# Designing a nanobody against a Streptomyces levanase

The target, a *Streptomyces* levanase or one domain of it, has the sequence: MSWENAPGGKRYMIGWMNNWDYGQSIPTSPWRSAQSIPREMALRTINGRIRLTSKPVGSLESLRNKRPITASDVTVKNTSKPLIGPAAGNKALDIEATFSLKDADRFGLKARTGAGGEETVIGYDTTTQELYVDRTHSGAVDFNSTFPGVQTAPLKAKNGKVKLRILVDWSSVEVFGGNGEAVITDQIFPDPSSTGVEVFAEGGTATLDHMQAWQLKSIWR

The starting binder, a 117-residue nanobody, has the sequence: QVQLVESGGGLVQAGGSLRLSCAASGITVDRYAMAWYRQDPGKQRALVARILGVGVPTYDDSVKGRFTISRDNAKNTVHLQMNSLKPEDTAVYYCNARTGLYGEDYWGQGTQVTVSS

Predicted starting complex, target first:
Amino acid sequence: MSWENAPGGKRYMIGWMNNWDYGQSIPTSPWRSAQSIPREMALRTINGRIRLTSKPVGSLESLRNKRPITASDVTVKNTSKPLIGPAAGNKALDIEATFSLKDADRFGLKARTGAGGEETVIGYDTTTQELYVDRTHSGAVDFNSTFPGVQTAPLKAKNGKVKLRILVDWSSVEVFGGNGEAVITDQIFPDPSSTGVEVFAEGGTATLDHMQAWQLKSIWR
Amino acid sequence: QVQLVESGGGLVQAGGSLRLSCAASGITVDRYAMAWYRQDPGKQRALVARILGVGVPTYDDSVKGRFTISRDNAKNTVHLQMNSLKPEDTAVYYCNARTGLYGEDYWGQGTQVTVSS
């Protein structure tokens, strides 16, 4: 990872998403390794402790299209509901979502969903108080036995709510929880046609209070 | 090492009350979901009450309004207040903790509750 000093006195970090254990087994060509989205780092007091937080740089918002897809007050119980279908999907999405806690064990969004049932799960586990990304069914996962898996980061709900910022791309998902105190970055290899997004809850009920999803312009084109 | 030790069981008349306690070590009770299960002779353990890591309690329909799960973070203890007890509440009660999304279940050794007519 690299650390750069940028205009406005802010600190930025860019990192590689590949794990050393599986980097040589990635099913794309070697030059297709993705970099993480640039991050803005800050020290904040969270739950009475000083913590290092990170979130996407503010300039990334200039890549958003003008017309977000929105959803409000979507209740899910032991099911998934589509929010963005393949026709409206995009290779790159910037998603902001806020959930209200009810009694579900787990809730969140599934990204890069497709007709073959592939999905990358971005969830919150209320039983353990963790943000997680489950890529076990995210597309091509069989190329290395250590690639499929679930990554977690501790995250406490605030005022009965969980906030997520999710950056979806063709080969990656980056998830920022709360005010940036929890971050998970995963590389994924889904079918290019898998562009759907769903909301889900397991083991009970959750409410998606609000979601906005912007298409992002390619920074490589 | 995670250990869960139940106490507070016993014999009580129908309509009476008991308070079960589960002392935890090796984990903090305010981090993870903590639960009470009960087991009738010859049956599988059934969930009675659970308090999620986020603090939301949930109850089996058969005990709603009569039982209350709570936690005492200072003593690292989970309680089950059992009111208006019925003979069908007779069972061995077990404390449970689950420490991960695909994580381990930890169980106490159980405490007997017997409700007489």

The site spans the target's loops at Leu101–Ala104 and Thr126–Thr128, with nearby strand residues including Asp105, Arg106, Gln129, Glu130 and Tyr132. All three of the nanobody's binding loops, CDR1, CDR2 and CDR3, touch it. Residues are numbered sequentially along each chain rather than by an antibody scheme, and every substitution is in the binder. All structures and changes in binding described here are computed, not measured.

## CDR2 and neighbouring contacts

The first round changes valine 56 to proline and threonine 58 to aspartate, and the variant is predicted to bind much worse than the starting design. Val56 originally rests against the target's Asp103, which Thr58 only grazes, but the variant has no reliable placement. Proline may distort the loop, or the new aspartate may repel Asp103.

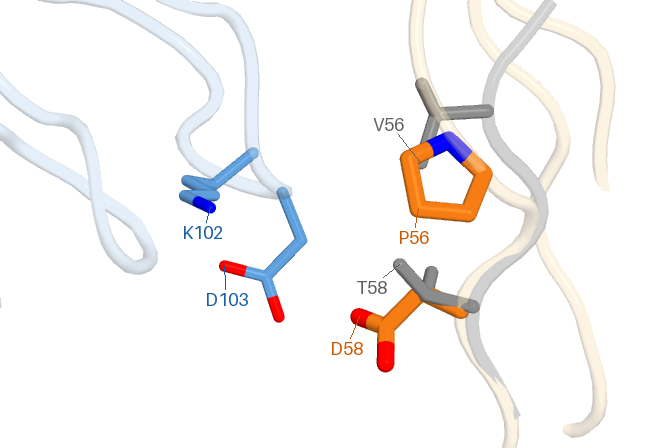
Valine 56 to proline and threonine 58 to aspartate, overlaid on the earlier pose, with old side chains gray, new ones orange and the target's Lys102 and Asp103 blue. Here and below, any dashes link polar atoms that lie close in one sampled model; only those that persist from model to model count as bonds in the text.

Were the binder to take on arginine 31 to histidine and valine 54 to glycine, the predicted result would be a large loss of binding. Arg31 forms a salt bridge with the target's Glu130, while Val54 nestles among the target's Leu101, Tyr124, Thr126 and Gln129. With both the charge pair and the nonpolar side chain removed, the pose becomes uncertain, and either loss could be responsible.

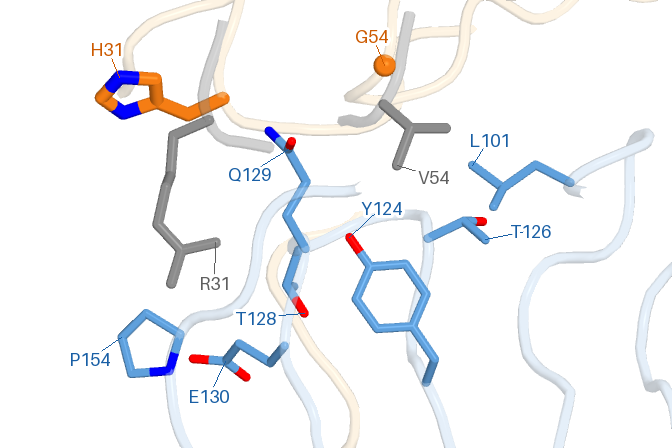
Arginine 31 to histidine and valine 54 to glycine, with target residues including Leu101, Tyr124, Gln129 and Glu130.

If glycine 53 alone changes to asparagine, predicted engagement with the target is severely impaired. The backbone of Gly53 hydrogen-bonds to the target's Thr126 backbone and to Gln129, whereas the asparagine variant finds no convincing fit. So close an approach probably leaves little room for a side chain, or requires a backbone shape that favors glycine.

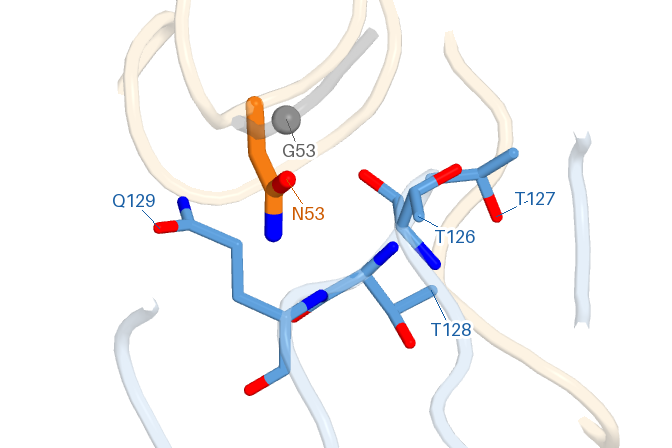
Glycine 53 to asparagine, overlaid on the earlier pose beside the target's Thr126 to Gln129.

With glycine 53 to aspartate and valine 54 to histidine, affinity is estimated to be far lower than that of the running best. Both original residues bond to the target's Thr126 through their backbones, and the variant cannot be placed with confidence. Crowding at position 53 could suffice, though a polar ring may also suit Val54's niche poorly.

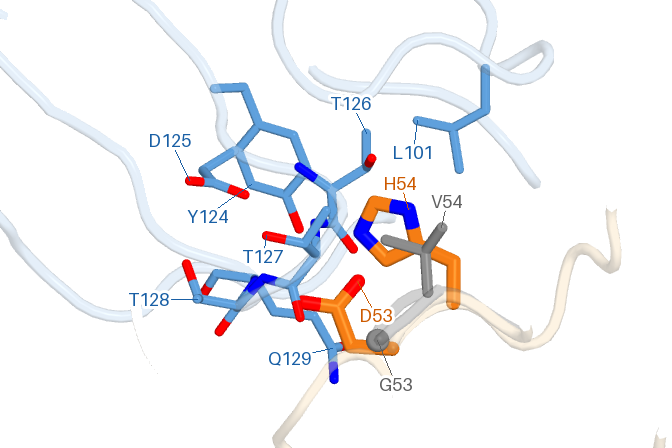
Glycine 53 to aspartate and valine 54 to histidine, overlaid on the earlier pose near the target's Leu101, Tyr124, Thr126 and Gln129.

Computationally, the binder carrying arginine 50 to tyrosine and leucine 101 to phenylalanine binds very unfavorably compared with the running best. Arg50 pairs with the target's Asp105, and the binder's Leu101, in CDR3, lies against the target's Arg106, Asp125, Tyr132 and Val150. No dependable pose emerges. Tyrosine cannot supply the positive charge, and a rigid ring may fit less easily than leucine.

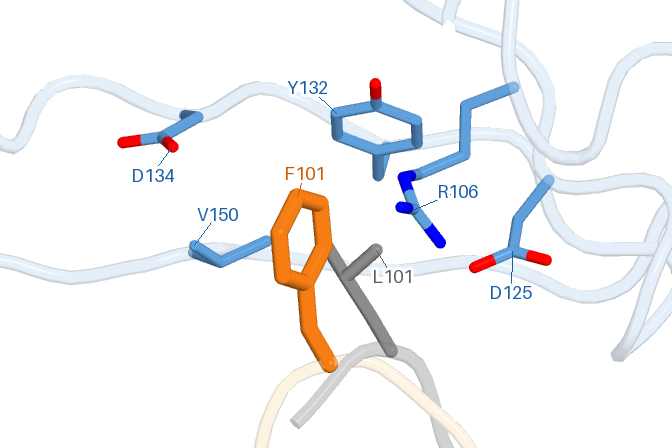
Leucine 101 to phenylalanine, with the target's Arg106, Asp125, Tyr132, Asp134 and Val150.

## CDR1 and CDR2 along the target's loops

The next variant, arginine 31 to tyrosine with tyrosine 32 to leucine, is predicted to bind much worse. Besides its salt bridge, Arg31 hydrogen-bonds to the target's Thr128 backbone, and Tyr32 leans on the same threonine. The variant's position is unresolved, plausibly because it gives up the charge, the aromatic surface or both.

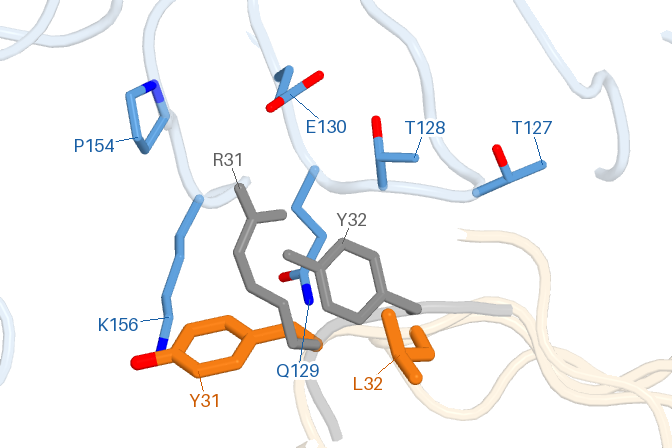
Arginine 31 to tyrosine and tyrosine 32 to leucine, overlaid on the earlier pose near the target's Thr128, Gln129 and Glu130.

Changing tyrosine 32 to glycine and glycine 53 to tyrosine would bring a steep loss of predicted binding. The ring that touches the target's Thr128 disappears, another arrives where the binder's backbone meets Thr126, and no trustworthy complex results. This agrees with a shortage of space at position 53, although position 32 may contribute.

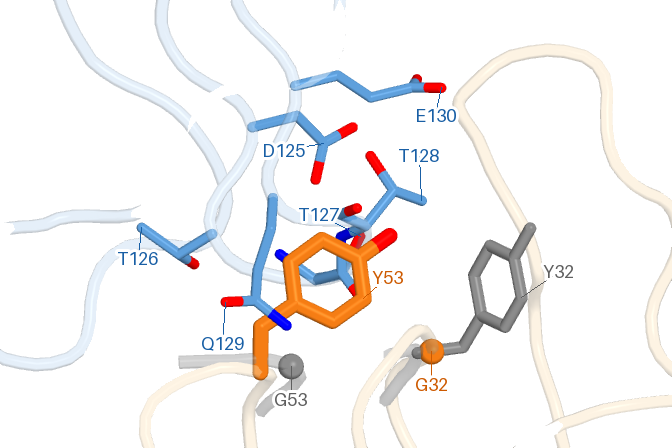
Tyrosine 32 to glycine and glycine 53 to tyrosine, overlaid on the earlier pose beside the target's Asp125 to Glu130.

If the binder takes on leucine 52 to serine, its modelled engagement is greatly weakened. Leu52 spans both target loops, touching Asp103, Thr126 and Thr127, while the serine variant has no settled pose. Serine is probably too short to fill this space, a reminder that polar residues also offer carbon surfaces for packing.

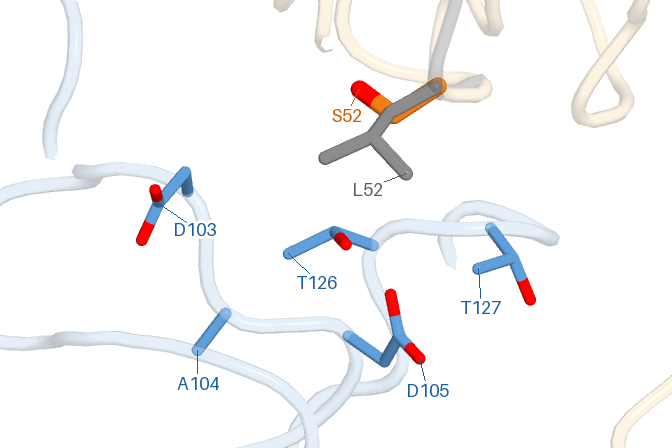
Leucine 52 to serine, with the target's Asp103, Ala104, Asp105, Thr126 and Thr127.

For tyrosine 32 to asparagine with alanine 33 to arginine, estimated affinity falls far below that of the running best, which is still the starting design. Ala33 sits against the target's Thr127 and shares a backbone hydrogen bond with it. The variant docks in no reliable way, perhaps because arginine is too large or because Tyr32's contact with Thr128 is missed.

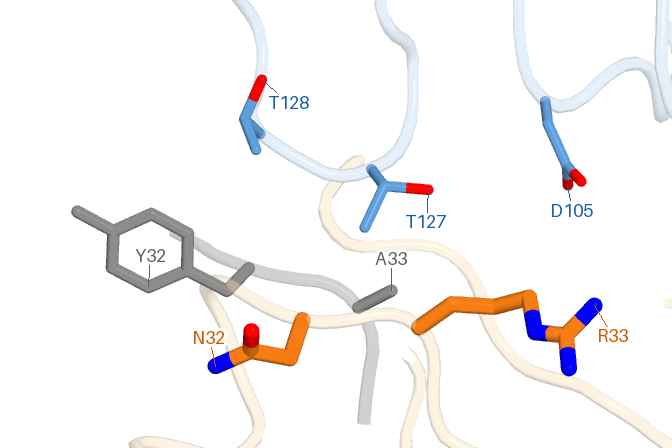
Tyrosine 32 to asparagine and alanine 33 to arginine, with the target's Asp105, Thr127 and Thr128.

In the calculations, the binder carrying valine 56 to isoleucine binds more favorably than the running best, and the substitution is carried forward. Where valine touches the target's Asp103, isoleucine lies against the target's Leu101 and Lys102. Its extra carbon plausibly helps it reach a more hydrophobic surface, even though the binder's Tyr102 loses contact with the target's Val150.

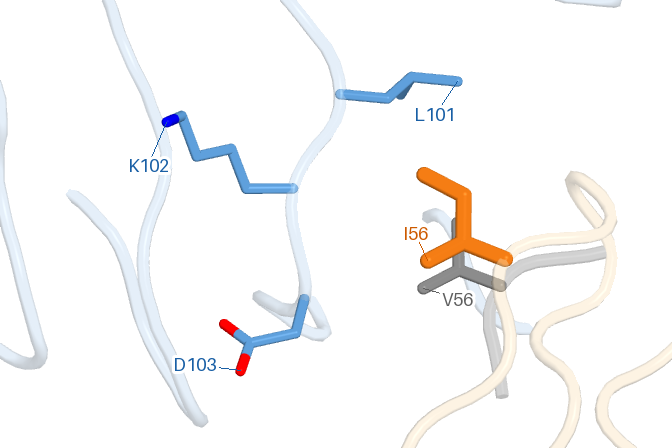
Valine 56 to isoleucine, with the target's Leu101, Lys102 and Asp103.

## CDR3 and the target's strands

The variant adding glycine 100 to leucine and glutamate 104 to leucine is predicted to bind better, and becomes the running best. Gly100 only brushes the target's Thr128, but Leu100 packs against Asp105 and hydrogen-bonds through its backbone to Arg106. Position 104 makes no lasting contact in either form, though removing a negative charge could help near an acidic site, so the credit cannot be divided.

The surroundings also adjust. The binder's Thr99 and Tyr102 now touch the target's Thr128, and Tyr32 trades that contact for a backbone bond to Thr127. Arg31 loses its bonds to the target's Gln129 and Glu130 in this model.

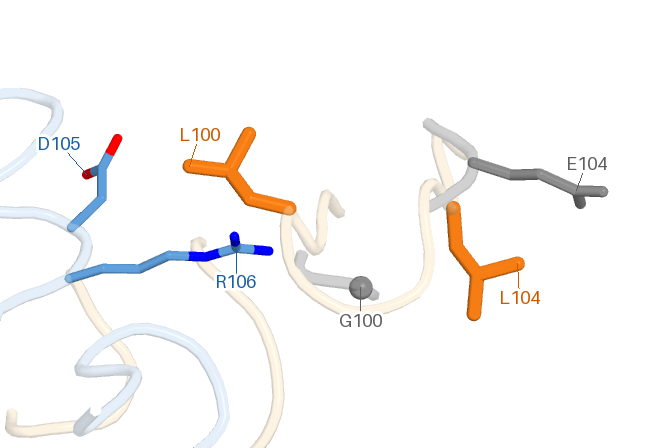
Glycine 100 to leucine and glutamate 104 to leucine, with the old binder overlaid on the new pose beside the target's Asp105 and Arg106.

Were tyrosine 102 changed to histidine, predicted binding would be about the same, so tyrosine stays. Tyr102 packs against the target's Thr128 and Glu130 and hydrogen-bonds to Glu130 and Thr152. Histidine keeps only the bond to Glu130, but a new backbone bond from the binder's Leu101 to the target's Asp125 may compensate.

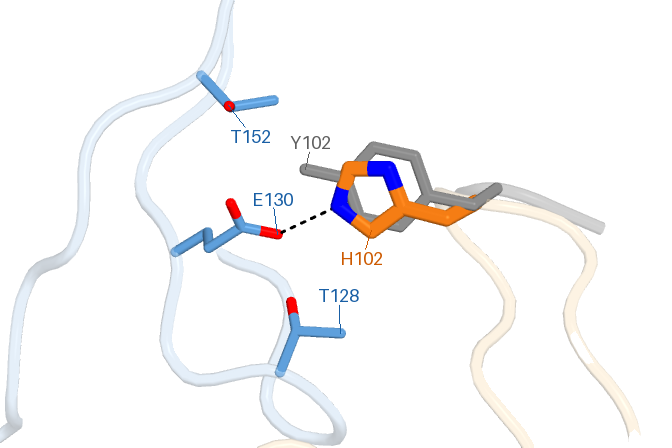
Tyrosine 102 to histidine, with the target's Thr128, Glu130 and Thr152.

If the binder takes on leucine 101 to tyrosine, its engagement is expected to be impaired. Leucine here contacts the target's Arg106, Asp125, Glu130 and Tyr132, whereas tyrosine reaches only Arg106 and Val150. The binder's Leu100 also loses its bond to Arg106. A new salt bridge from Asp30 to the target's Lys156 and contact between Leu100 and Thr127 apparently fail to offset the ring's poorer fit.

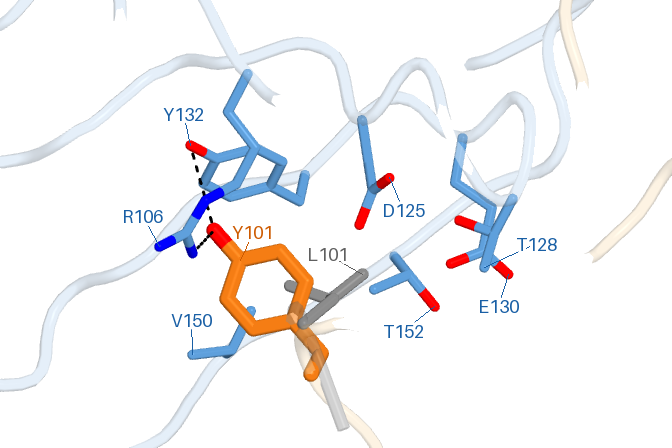
Leucine 101 to tyrosine, with target residues including Arg106, Asp125, Glu130, Tyr132 and Val150.

## Around the target's threonines

With tyrosine 32 to phenylalanine and isoleucine 56 to valine, affinity is estimated to be close to that of the running best, and neither is adopted. Phe32 retains the backbone bond to the target's Thr127, while Val56 returns from the target's Leu101 and Lys102 to Asp103. Isoleucine's earlier advantage may be smaller in this setting, or phenylalanine may offset its loss.

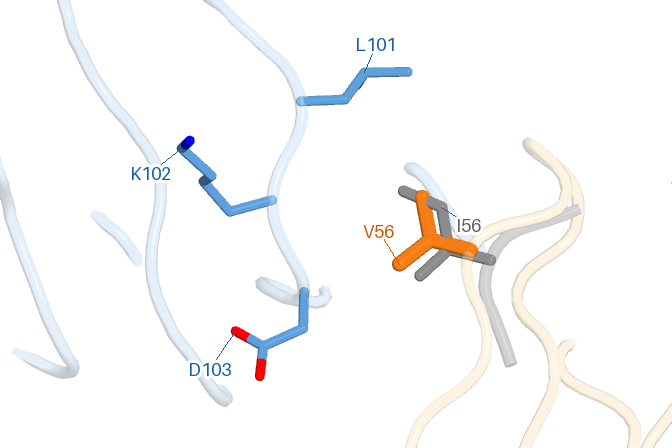
Isoleucine 56 to valine, with the target's Leu101, Lys102 and Asp103.

Computationally, the binder carrying arginine 50 to glutamine and valine 54 to leucine binds far less favorably than the running best. Its pose is unreliable. Glutamine cannot reproduce the salt bridge to the target's Asp105, and leucine, though nonpolar, may be the wrong shape for the niche beside Tyr124 and Thr126.

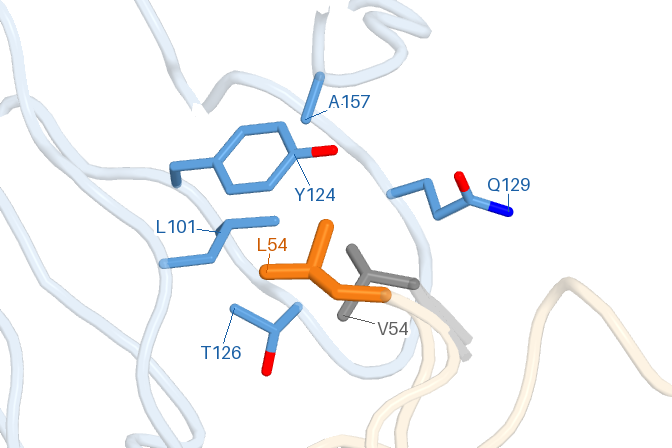
Valine 54 to leucine, overlaid on the earlier pose near the target's Leu101, Tyr124, Thr126 and Gln129.

The variant combining tyrosine 32 to phenylalanine with arginine 98 to asparagine is predicted to bind better, and both are kept. Position 32 holds its backbone bond to the target's Thr127, which position 98 merely skims before and after, so their own contacts do not explain the gain. Nearby, the binder's Thr99 gains a hydrogen bond to Thr127 and its Leu101 reaches Thr128, while Leu100 leaves Asp105. The pair may help indirectly, by reseating CDR3.

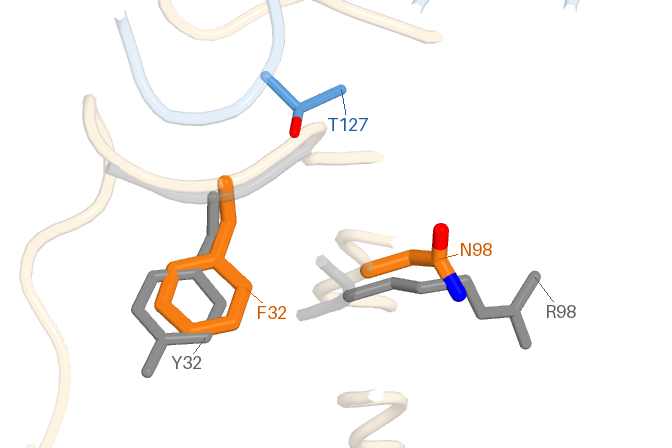
Tyrosine 32 to phenylalanine and arginine 98 to asparagine, with the target's Thr127.

Were the binder to take on arginine 31 to histidine and alanine 33 to glutamine, the modelled result would be a large loss of binding. In the running best, Arg31 again pairs with the target's Glu130 and Ala33 rests on Thr127. The variant shifts position, leaving His31 in faint contact with another patch, around the target's Arg32, and Gln33 without a steady partner. The binder's Ile56 loses the target's Lys102, and Thr99 loses Thr127 and Thr128. Lost charge, added bulk or both could be the cause.

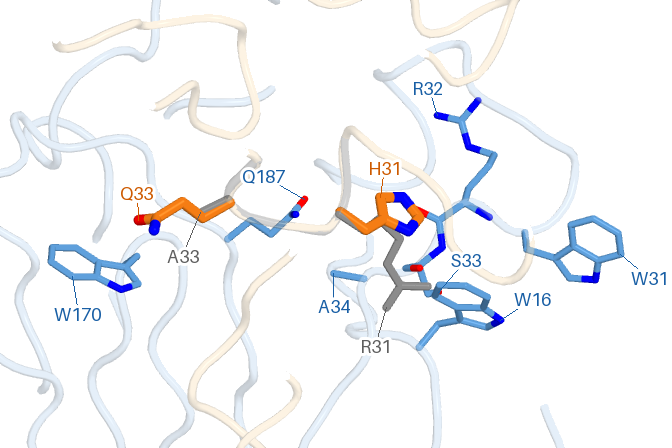
Arginine 31 to histidine and alanine 33 to glutamine, with the old binder overlaid on the new pose near the target's Trp31, Arg32, Ala34 and Gln187.

## What the target wants from a binder

The best design overall carries tyrosine 32 to phenylalanine, valine 56 to isoleucine, arginine 98 to asparagine, glycine 100 to leucine and glutamate 104 to leucine. It is predicted to bind far better than the starting design, with a confidently modelled interface.

Its sequence is: QVQLVESGGGLVQAGGSLRLSCAASGITVDRFAMAWYRQDPGKQRALVARILGVGIPTYDDSVKGRFTISRDNAKNTVHLQMNSLKPEDTAVYYCNANTLLYGLDYWGQGTQVTVSS

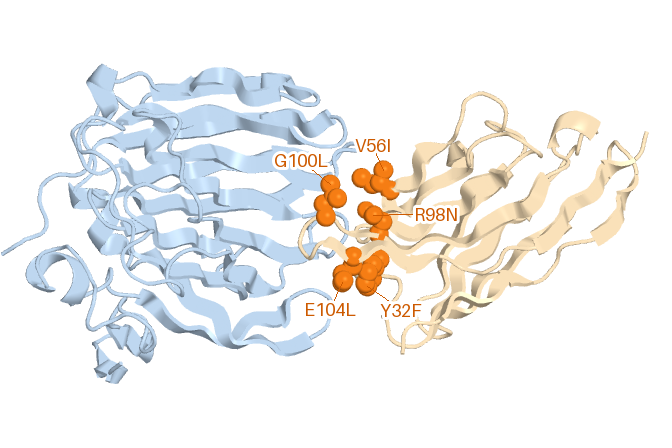
The final complex, with the target pale blue, the binder pale orange and side chains that differ from the start as orange spheres.

The predictions favor a binder whose backbone closely follows the target's Thr126 to Gln129, making hydrogen bonds from positions 30, 32, 53 and 54. They most clearly favor glycine at 53 and leucine at 52, where single substitutions are very costly. They also support a small residue at 33, valine at 54, and arginines at 31 and 50 facing the target's Glu130 and Asp105, although these positions change only in pairs.

Elsewhere, the models favor an aromatic residue at 32 and a branched nonpolar one at 56. In CDR3 they favor leucine at 101, with Thr99 bonding to the target's Thr127 and either tyrosine or histidine at 102 bonding to Glu130. Leu100 and Leu104 are supported as a pair, as are Phe32 and Asn98. The predictions argue against adding bulk at 33 or 53, shrinking 52, placing a ring at 101, or giving up the two arginines that meet the target's acidic residues.